Nanobody swaps against an Acidaminococcus DUF2922 protein

The nanobody covered a surface of the Acidaminococcus DUF2922 domain-containing protein made up of a helix face, a strand and the neighboring loops. All structures and outcomes here were computed predictions, with nothing measured at the bench.

Target sequence: MYNKNHNLDIMFKDGYKNSRTVRIPCPKETLTAEAVTAAAQEIINLGTLLTDKNYPLVSMTSAKVKLVTDILDK

Starting nanobody: QVQLQESGGGLVQAGDSLRLSCTTSGSTSSIFEVGWFRQAPGEEREFGASINSNGVTNYADSVKGRFTISRDNAKNTVYLQMNSLKAEDTAVYYCAAVVRRYGSIFDVDTYWGQGTQVTVSS

Predicted complex (target, then binder):
Amino acid sequence: MYNKNHNLDIMFKDGYKNSRTVRIPCPKETLTAEAVTAAAQEIINLGTLLTDKNYPLVSMTSAKVKLVTDILDK
Amino acid sequence: QVQLQESGGGLVQAGDSLRLSCTTSGSTSSIFEVGWFRQAPGEEREFGASINSNGVTNYADSVKGRFTISRDNAKNTVYLQMNSLKAEDTAVYYCAAVVRRYGSIFDVDTYWGQGTQVTVSS
């Protein structure tokens, strides 16, 4: 099952005082801290995502599930 | 704690090559990533290249294709091979180590070396 109207926002840091948030839409309803940590570890290990300063991601500082509502969509 | 020492800097002419070394000591098994940065006078410190514990490398666009980062774990040393050097590569080059505490992706510290000067004359 997935949370269709929600996003998972994972905030990463590059170890040099910059951050990047990766947004994952429609997260699983039973998402656990362990599953999010494993996904974040994979993103970090791939090493392909960078901050705006072009530094590789090295840590995760938060992960939040946020409701997404289009105010113009009735 | 982790200590870093850069070496291999010097004065060279445009088109030359140099190899920098970053030797790490202390709690080196905790190092997740080693990066090379550079800082020209009056400018902010700029990312150059990095290599992580899985061997994944990243390069700034300004050095991609000319610089190569590599690692010798037996010597606790990370190298930056700099080819086709240009005057704009003139800077103090720093290595930095990102260290994970408790094996966790939540807790990192970053340690810096003292820097080595690279000067490229035109």

Numbering runs sequentially along each chain, without an antibody scheme. At the start, binder CDR3 reached from target Tyr16 across Val58 to Met60 and onto the helix. CDR1 and CDR2 met the end of that helix and target Pro56, while framework aromatics lay against target Tyr16 and Tyr55. Each candidate was compared with the reference, meaning the best design so far.

The first candidate changed valine 98 to tryptophan and isoleucine 105 to serine, which was predicted to be detrimental as far as binding went. In CDR3, Val98 had rested against target Tyr16 and Val58, and Ile105 against target Thr37, Ile44 and Met60. No reliable complex emerged. Crowding at 98 or lost hydrophobic contact at 105 could have been responsible.

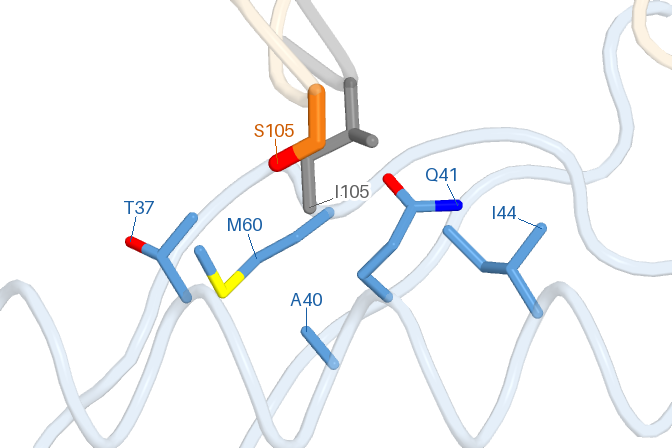
Isoleucine 105 to serine, with the old side chain gray, the new one orange, and target Thr37, Ile44 and Met60 blue. Only one of the repeated predictions is pictured each time, with dashes for its possible hydrogen bonds; some don't hold up in repeat predictions, and the text doesn't count them.

A candidate with phenylalanine 32 to aspartate, glutamate 33 to serine and isoleucine 105 to leucine was expected to bind less tightly than the reference. In CDR1, Phe32 had covered target Ile44 and Val58, and Glu33 had met target Pro56. The new placement was uncertain. A charge beside that greasy patch seemed unfavorable, but no swap could be singled out.

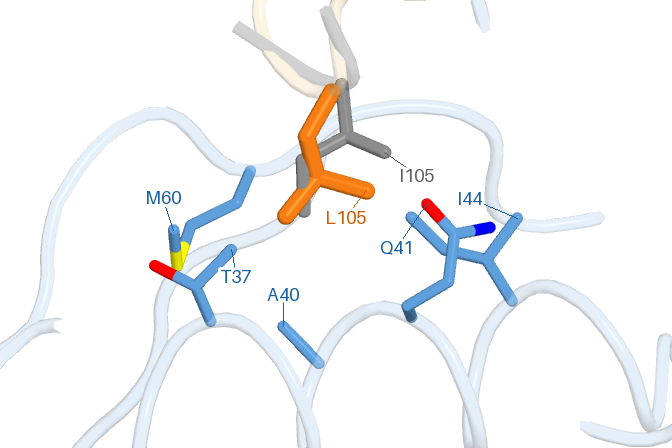
Isoleucine 105 to leucine beside target Thr37, Ile44 and Met60.

Phenylalanine 106 to glutamine gave a binder predicted to be on par with the reference. Both side chains lay against target Met60, suggesting that this CDR3 contact did not require an aromatic ring. The swap was not kept.

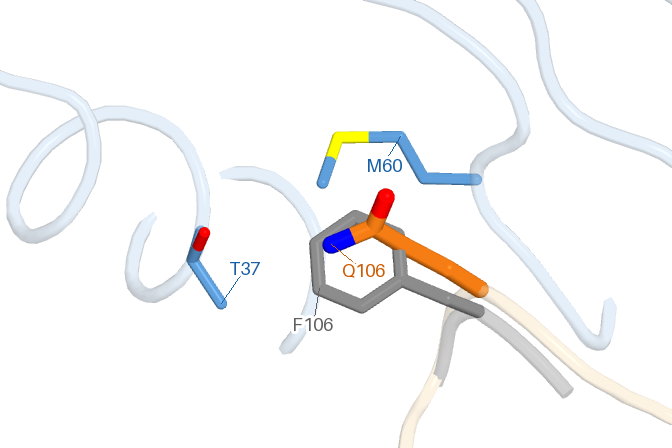
Phenylalanine 106 to glutamine near target Thr37 and Met60.

Asparagine 54 to glycine, in CDR2, was computed to be binding-neutral. The hydrogen bond to target Asn45 disappeared, and glycine made no lasting contact. Water may have served about as well as a partner there. The reference stayed unchanged.

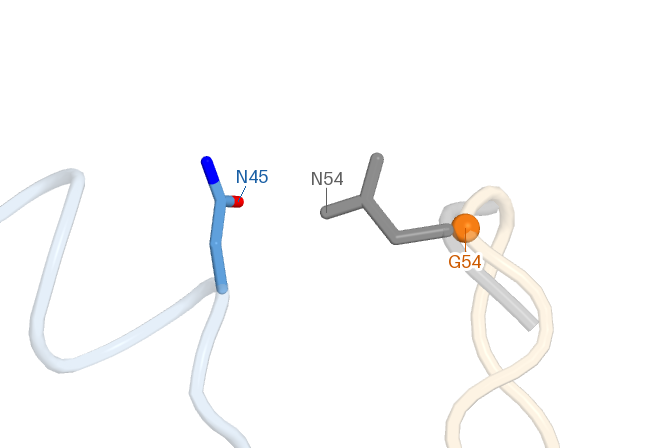
Binder asparagine 54 to glycine next to target Asn45.

With glutamate 33 to aspartate included, the binder was expected to track the reference closely. The shorter acid only grazed target Pro56 and Val58, so glutamate's firmer contact with Pro56 probably contributed little. This candidate was also set aside.

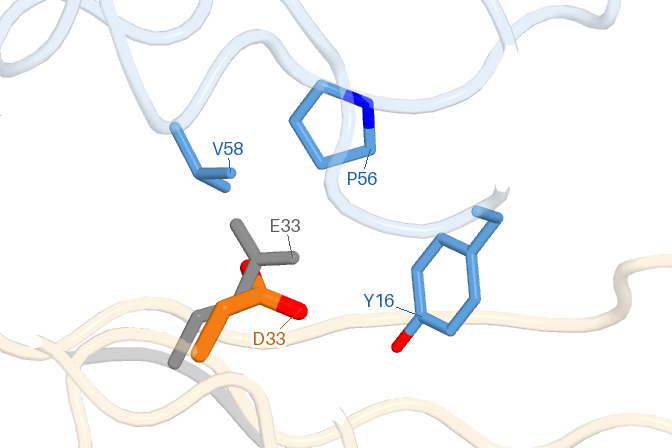
Glutamate 33 to aspartate among target Tyr16, Pro56 and Val58.

In the model, glutamate 33 to tryptophan with asparagine 58 to serine appeared to leave the binder worse at binding. Both original residues had touched target Pro56, and binder Asn58 had hydrogen-bonded to the backbone of target Gly47. The candidate found no convincing position, perhaps through excess bulk at 33 or lost reach at 58.

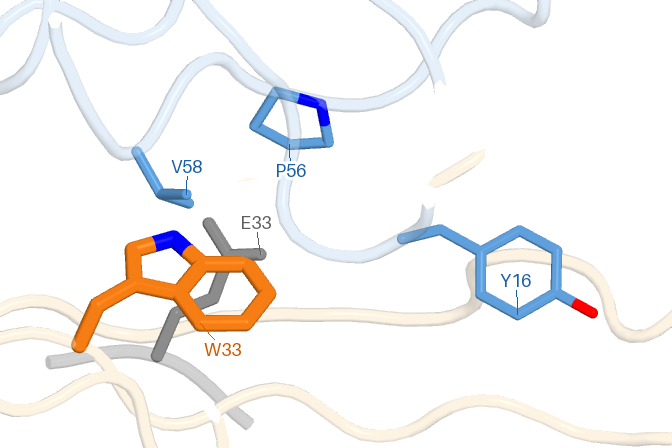
Glutamate 33 to tryptophan among target Tyr16, Pro56 and Val58.

For predicted binding, isoleucine 105 to proline with phenylalanine 106 to leucine was detrimental. Both old side chains had met target Met60, and binder Ile105 had also formed a backbone-to-backbone hydrogen bond with it. Proline lacks an amide hydrogen and restricts the backbone, so it may have disrupted that pairing, although there was no dependable structure to check.

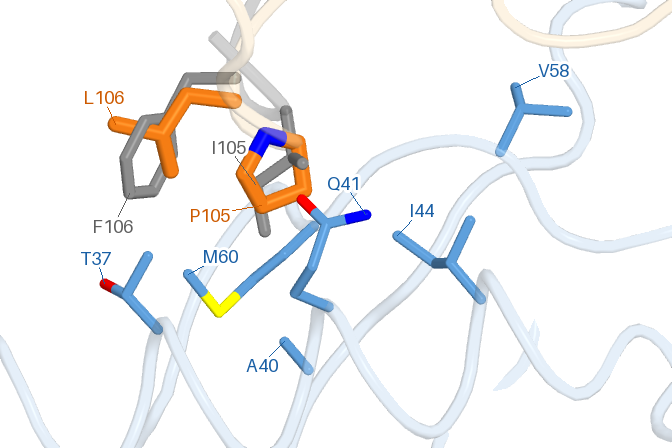
Isoleucine 105 to proline and phenylalanine 106 to leucine near target Thr37, Ile44 and Met60.

The candidate carrying isoleucine 105 to leucine and threonine 110 to leucine was predicted to hold the target less tightly than the reference. Binder Thr110 had hydrogen-bonded to the backbone of target Gly15 and leaned on target Tyr16. Leucine offered no hydroxyl at 110 and different branching at 105, and either might explain why the docking became uncertain.

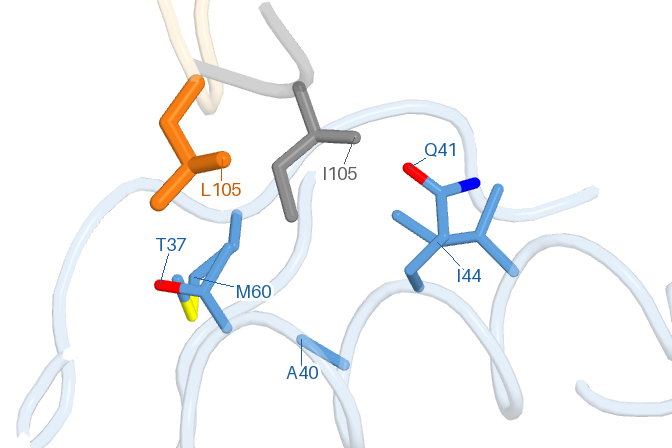
Isoleucine 105 to leucine, overlaid on the reference pose, with target Thr37, Ile44 and Met60.

Serine 50 to aspartate, isoleucine 105 to tryptophan and valine 108 to leucine made what was predicted to be a poorer binder. Binder Ser50 had skimmed target Pro56, and binder Val108 had sat against target Val58 and Ser59. The new contacts could not be trusted, but an indole may have been too large for isoleucine's place against the helix.

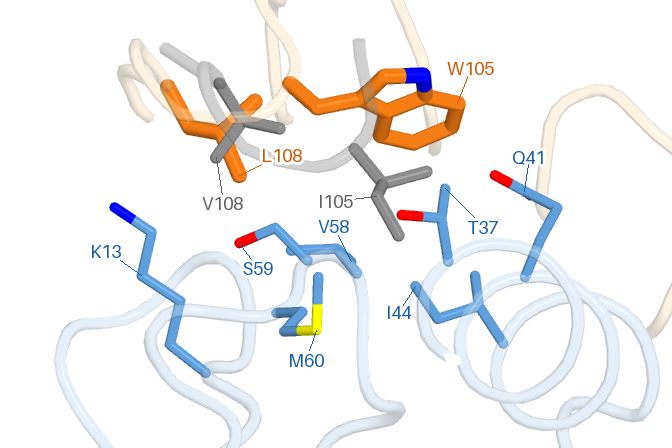
Isoleucine 105 to tryptophan and valine 108 to leucine with target Ile44, Val58, Ser59 and Met60.

Phenylalanine 32 to methionine was modelled as neutral for binding. The flexible side chain kept target Val58 but let go of Ile44. Among other shifts, binder Ile105 reached target Gln41, and hydrogen bonding to target Asn45 passed from binder Asn54 to Asn52, which engaged its backbone. Gains and losses apparently balanced, and the reference stood.

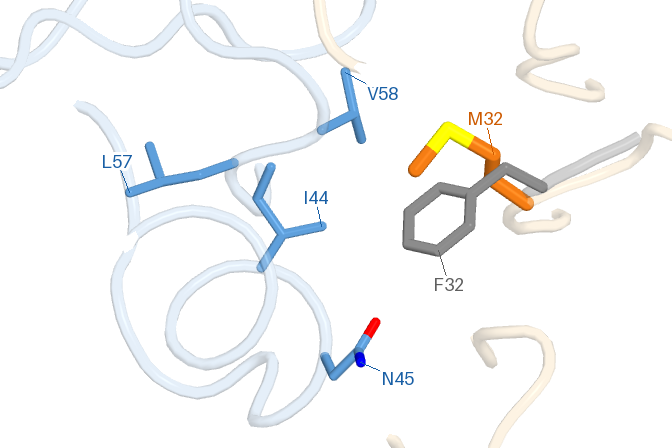
Phenylalanine 32 to methionine beside target Ile44 and Val58.

As long as it carried valine 98 to alanine, the binder was expected to underperform the reference. Valine had contacted target Tyr16 and Val58, and trimming it was enough to leave the complex poorly defined. Its branched side chain probably filled space that a methyl group could not.

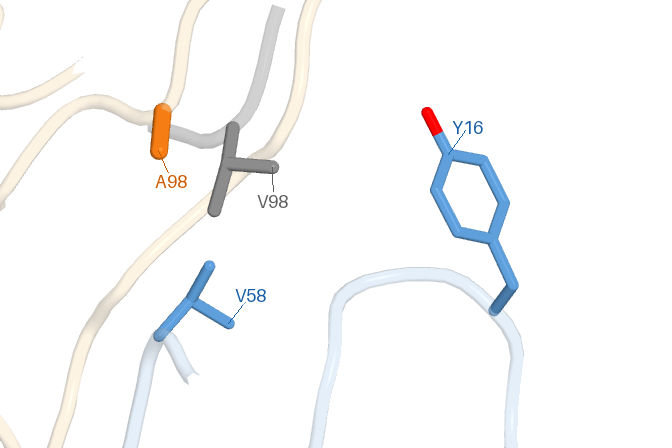
Valine 98 to alanine with target Tyr16 and Val58.

Phenylalanine 32 to tryptophan appeared to leave the modelled binder no better or worse. The larger ring retained target Ile44 and Val58 and added Asn45, while binder Asn54 lost its hydrogen bond to that residue and binder Ile105 gained target Gln41. There seemed to be room for bulk but no reward, so phenylalanine stayed.

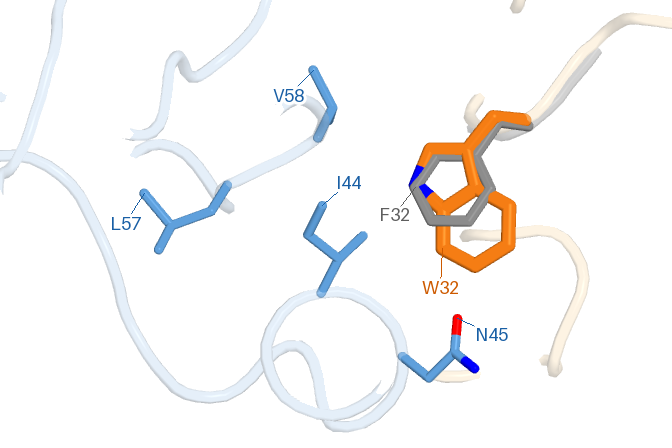
Phenylalanine 32 to tryptophan beside target Ile44, Asn45 and Val58.

Where predicted binding was concerned, glutamate 33 to asparagine with arginine 100 to threonine was detrimental. Binder Glu33 had met target Pro56, while Arg100 in CDR3 had only brushed target Gln41, Ile44 and Val58. No credible arrangement remained, which those modest contacts did not explain.

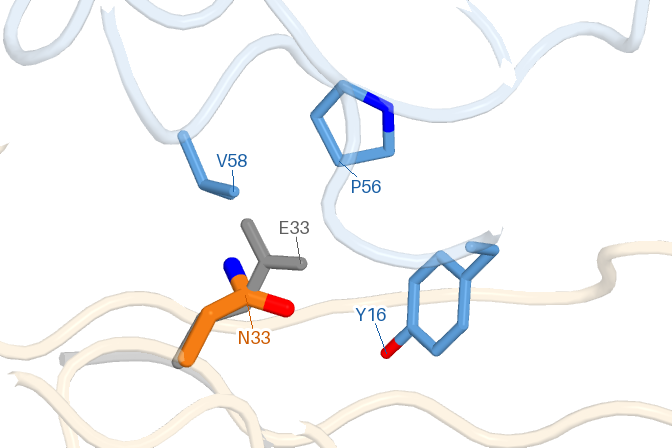
Glutamate 33 to asparagine among target Tyr16, Pro56 and Val58.

A candidate combining serine 50 to aspartate, arginine 100 to glutamine and valine 108 to leucine was expected to bind about as well as the reference. Asp50 settled against target Pro56, Gln100 hydrogen-bonded to the backbone of target Val58, and Leu108 kept valine's partners. Other contacts came and went, with binder Asn58 losing its bond to target Gly47. Though not adopted, this candidate pointed to Trp105 as the likely problem when Asp50 and Leu108 were first tried.

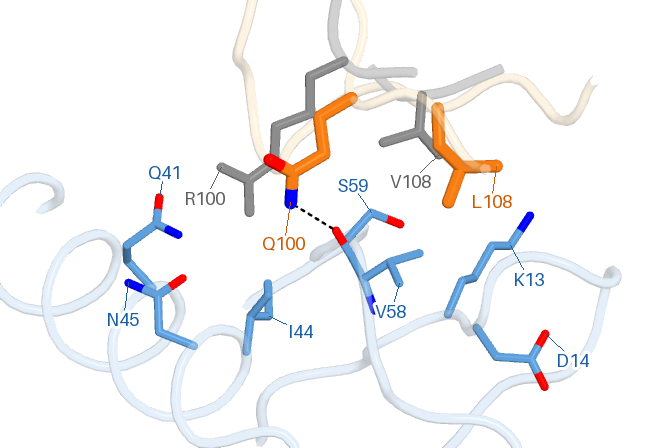
Valine 108 to leucine and arginine 100 to glutamine near target Gln41, Val58 and Ser59.

Phenylalanine 32 to methionine together with glutamate 33 to aspartate gave a predicted better binder, which became the reference. Met32 held target Val58 without Ile44, and Asp33 made only glancing contacts. Binder Arg100 gained a hydrogen bond to target Gln41, which binder Ile105 now touched, and binder Asn54 shifted its bond to the backbone of target Asn45. Each swap had been neutral alone, so the benefit may have come from the pair resettling their neighbors.

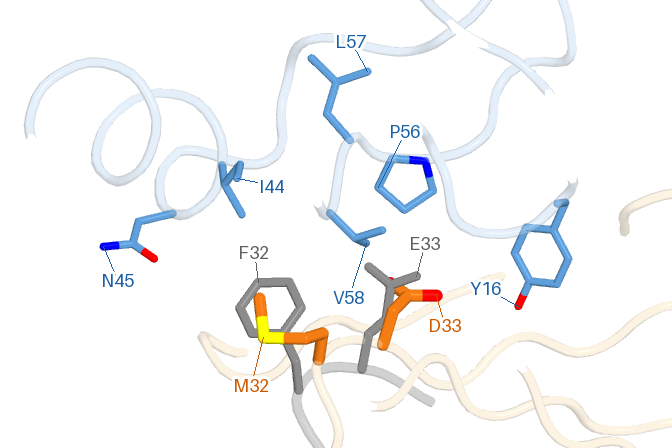
Phenylalanine 32 to methionine and glutamate 33 to aspartate with target Tyr16, Ile44, Pro56 and Val58.

Valine 108 to histidine was a computed gain for binding and was carried forward. Valine had simply rested on target Val58 and Ser59. Histidine lay against target Gly15 and Val58 and hydrogen-bonded to target Ser59 and the Asp14 backbone. Its ring can both donate and accept hydrogen bonds, which probably let it bridge loop and strand as neither valine nor leucine could.

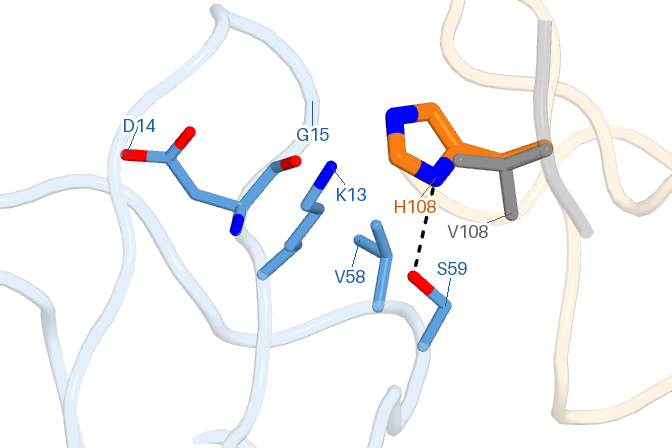
Valine 108 to histidine with target Asp14, Gly15, Val58 and Ser59.

With methionine 32 to phenylalanine and arginine 100 to tryptophan included, the binder was predicted to outbind the reference, and both were kept. The restored Phe32 regained target Ile44. Trp100 exchanged arginine's hydrogen bond to target Gln41 for one to the backbone of target Val58, and binder Val56, Phe106 and His108 picked up packing. Glutamine at 100 had bonded to that backbone without a net gain, so the bond alone may not have been the reason.

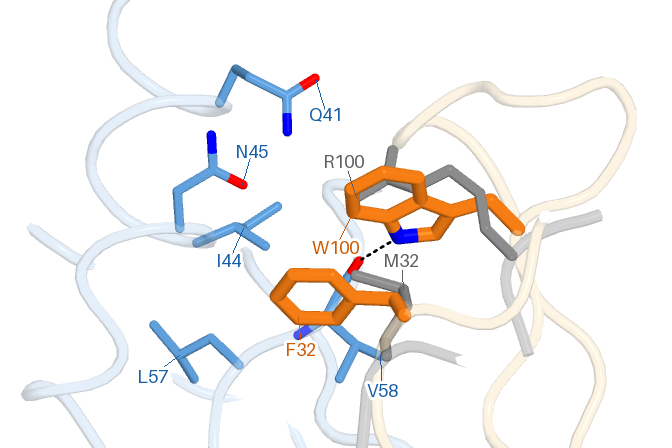
Arginine 100 to tryptophan and methionine 32 to phenylalanine near target Gln41, Ile44 and Val58.

In the model, aspartate 33 to glutamate, glycine 35 to serine and asparagine 58 to histidine appeared to leave the binder better at binding, and all were retained. Ser35 in CDR1 hydrogen-bonded to target Tyr16, which glycine had hardly reached. Binder Asn58 had by then moved onto target Leu50 and bonded to the backbone of target Asn54; histidine preserved both contacts and added target Pro56. Binder Glu33 touched only lightly, and binder Val98 lost target Gly15 and Tyr16. The new bond and ring packing were plausible contributors, though neither was tested alone.

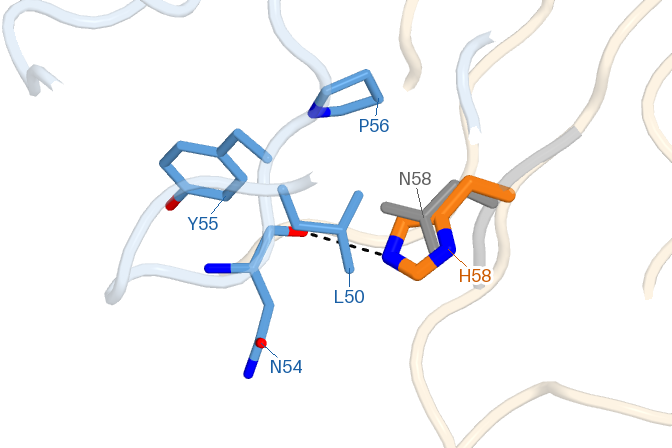
Binder asparagine 58 to histidine with target Leu50, Asn54, Tyr55 and Pro56.

That candidate was the overall best, with a confidently modelled interface and far better predicted binding than the start. Positions 32 and 33 had reverted, leaving Ser35, His58, Trp100 and His108 as the net changes.

Final nanobody: QVQLQESGGGLVQAGDSLRLSCTTSGSTSSIFEVSWFRQAPGEEREFGASINSNGVTHYADSVKGRFTISRDNAKNTVYLQMNSLKAEDTAVYYCAAVVWRYGSIFDHDTYWGQGTQVTVSS

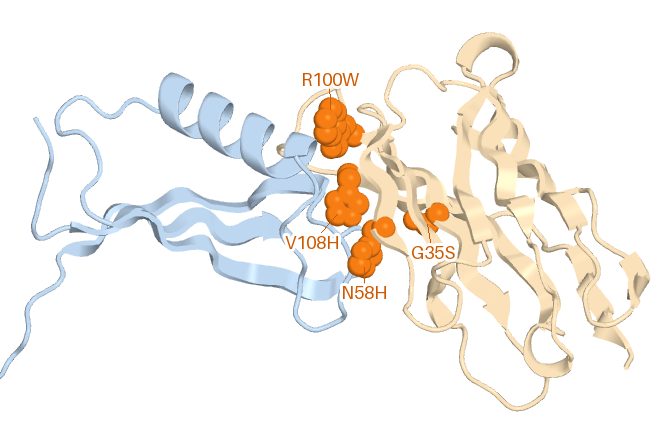
The final complex, with the target pale blue, the binder pale orange and side chains that differ from the start as orange spheres.

Overall, the predictions favored a hydrophobic center: binder Ile105 against the target helix and backbone-paired with target Met60, Val98 on target Val58, and a large nonpolar residue at 32 nearby. Binder Phe37, Phe47 and Trp112 covered the target tyrosines but were never varied. Around that center, the preferred designs had side chains able to hydrogen-bond: His108 to target Asp14 and Ser59, the only gain traced to a single swap, along with Trp100 to target Val58, Ser35 to target Tyr16, His58 to target Asn54 and the original Thr110 to target Gly15. Binder positions 54 and 106 tolerated glycine and glutamine, respectively. The predictions argued against shrinking Val98 and, on the evidence of combined swaps, against replacing Ile105 or putting an acid at 32.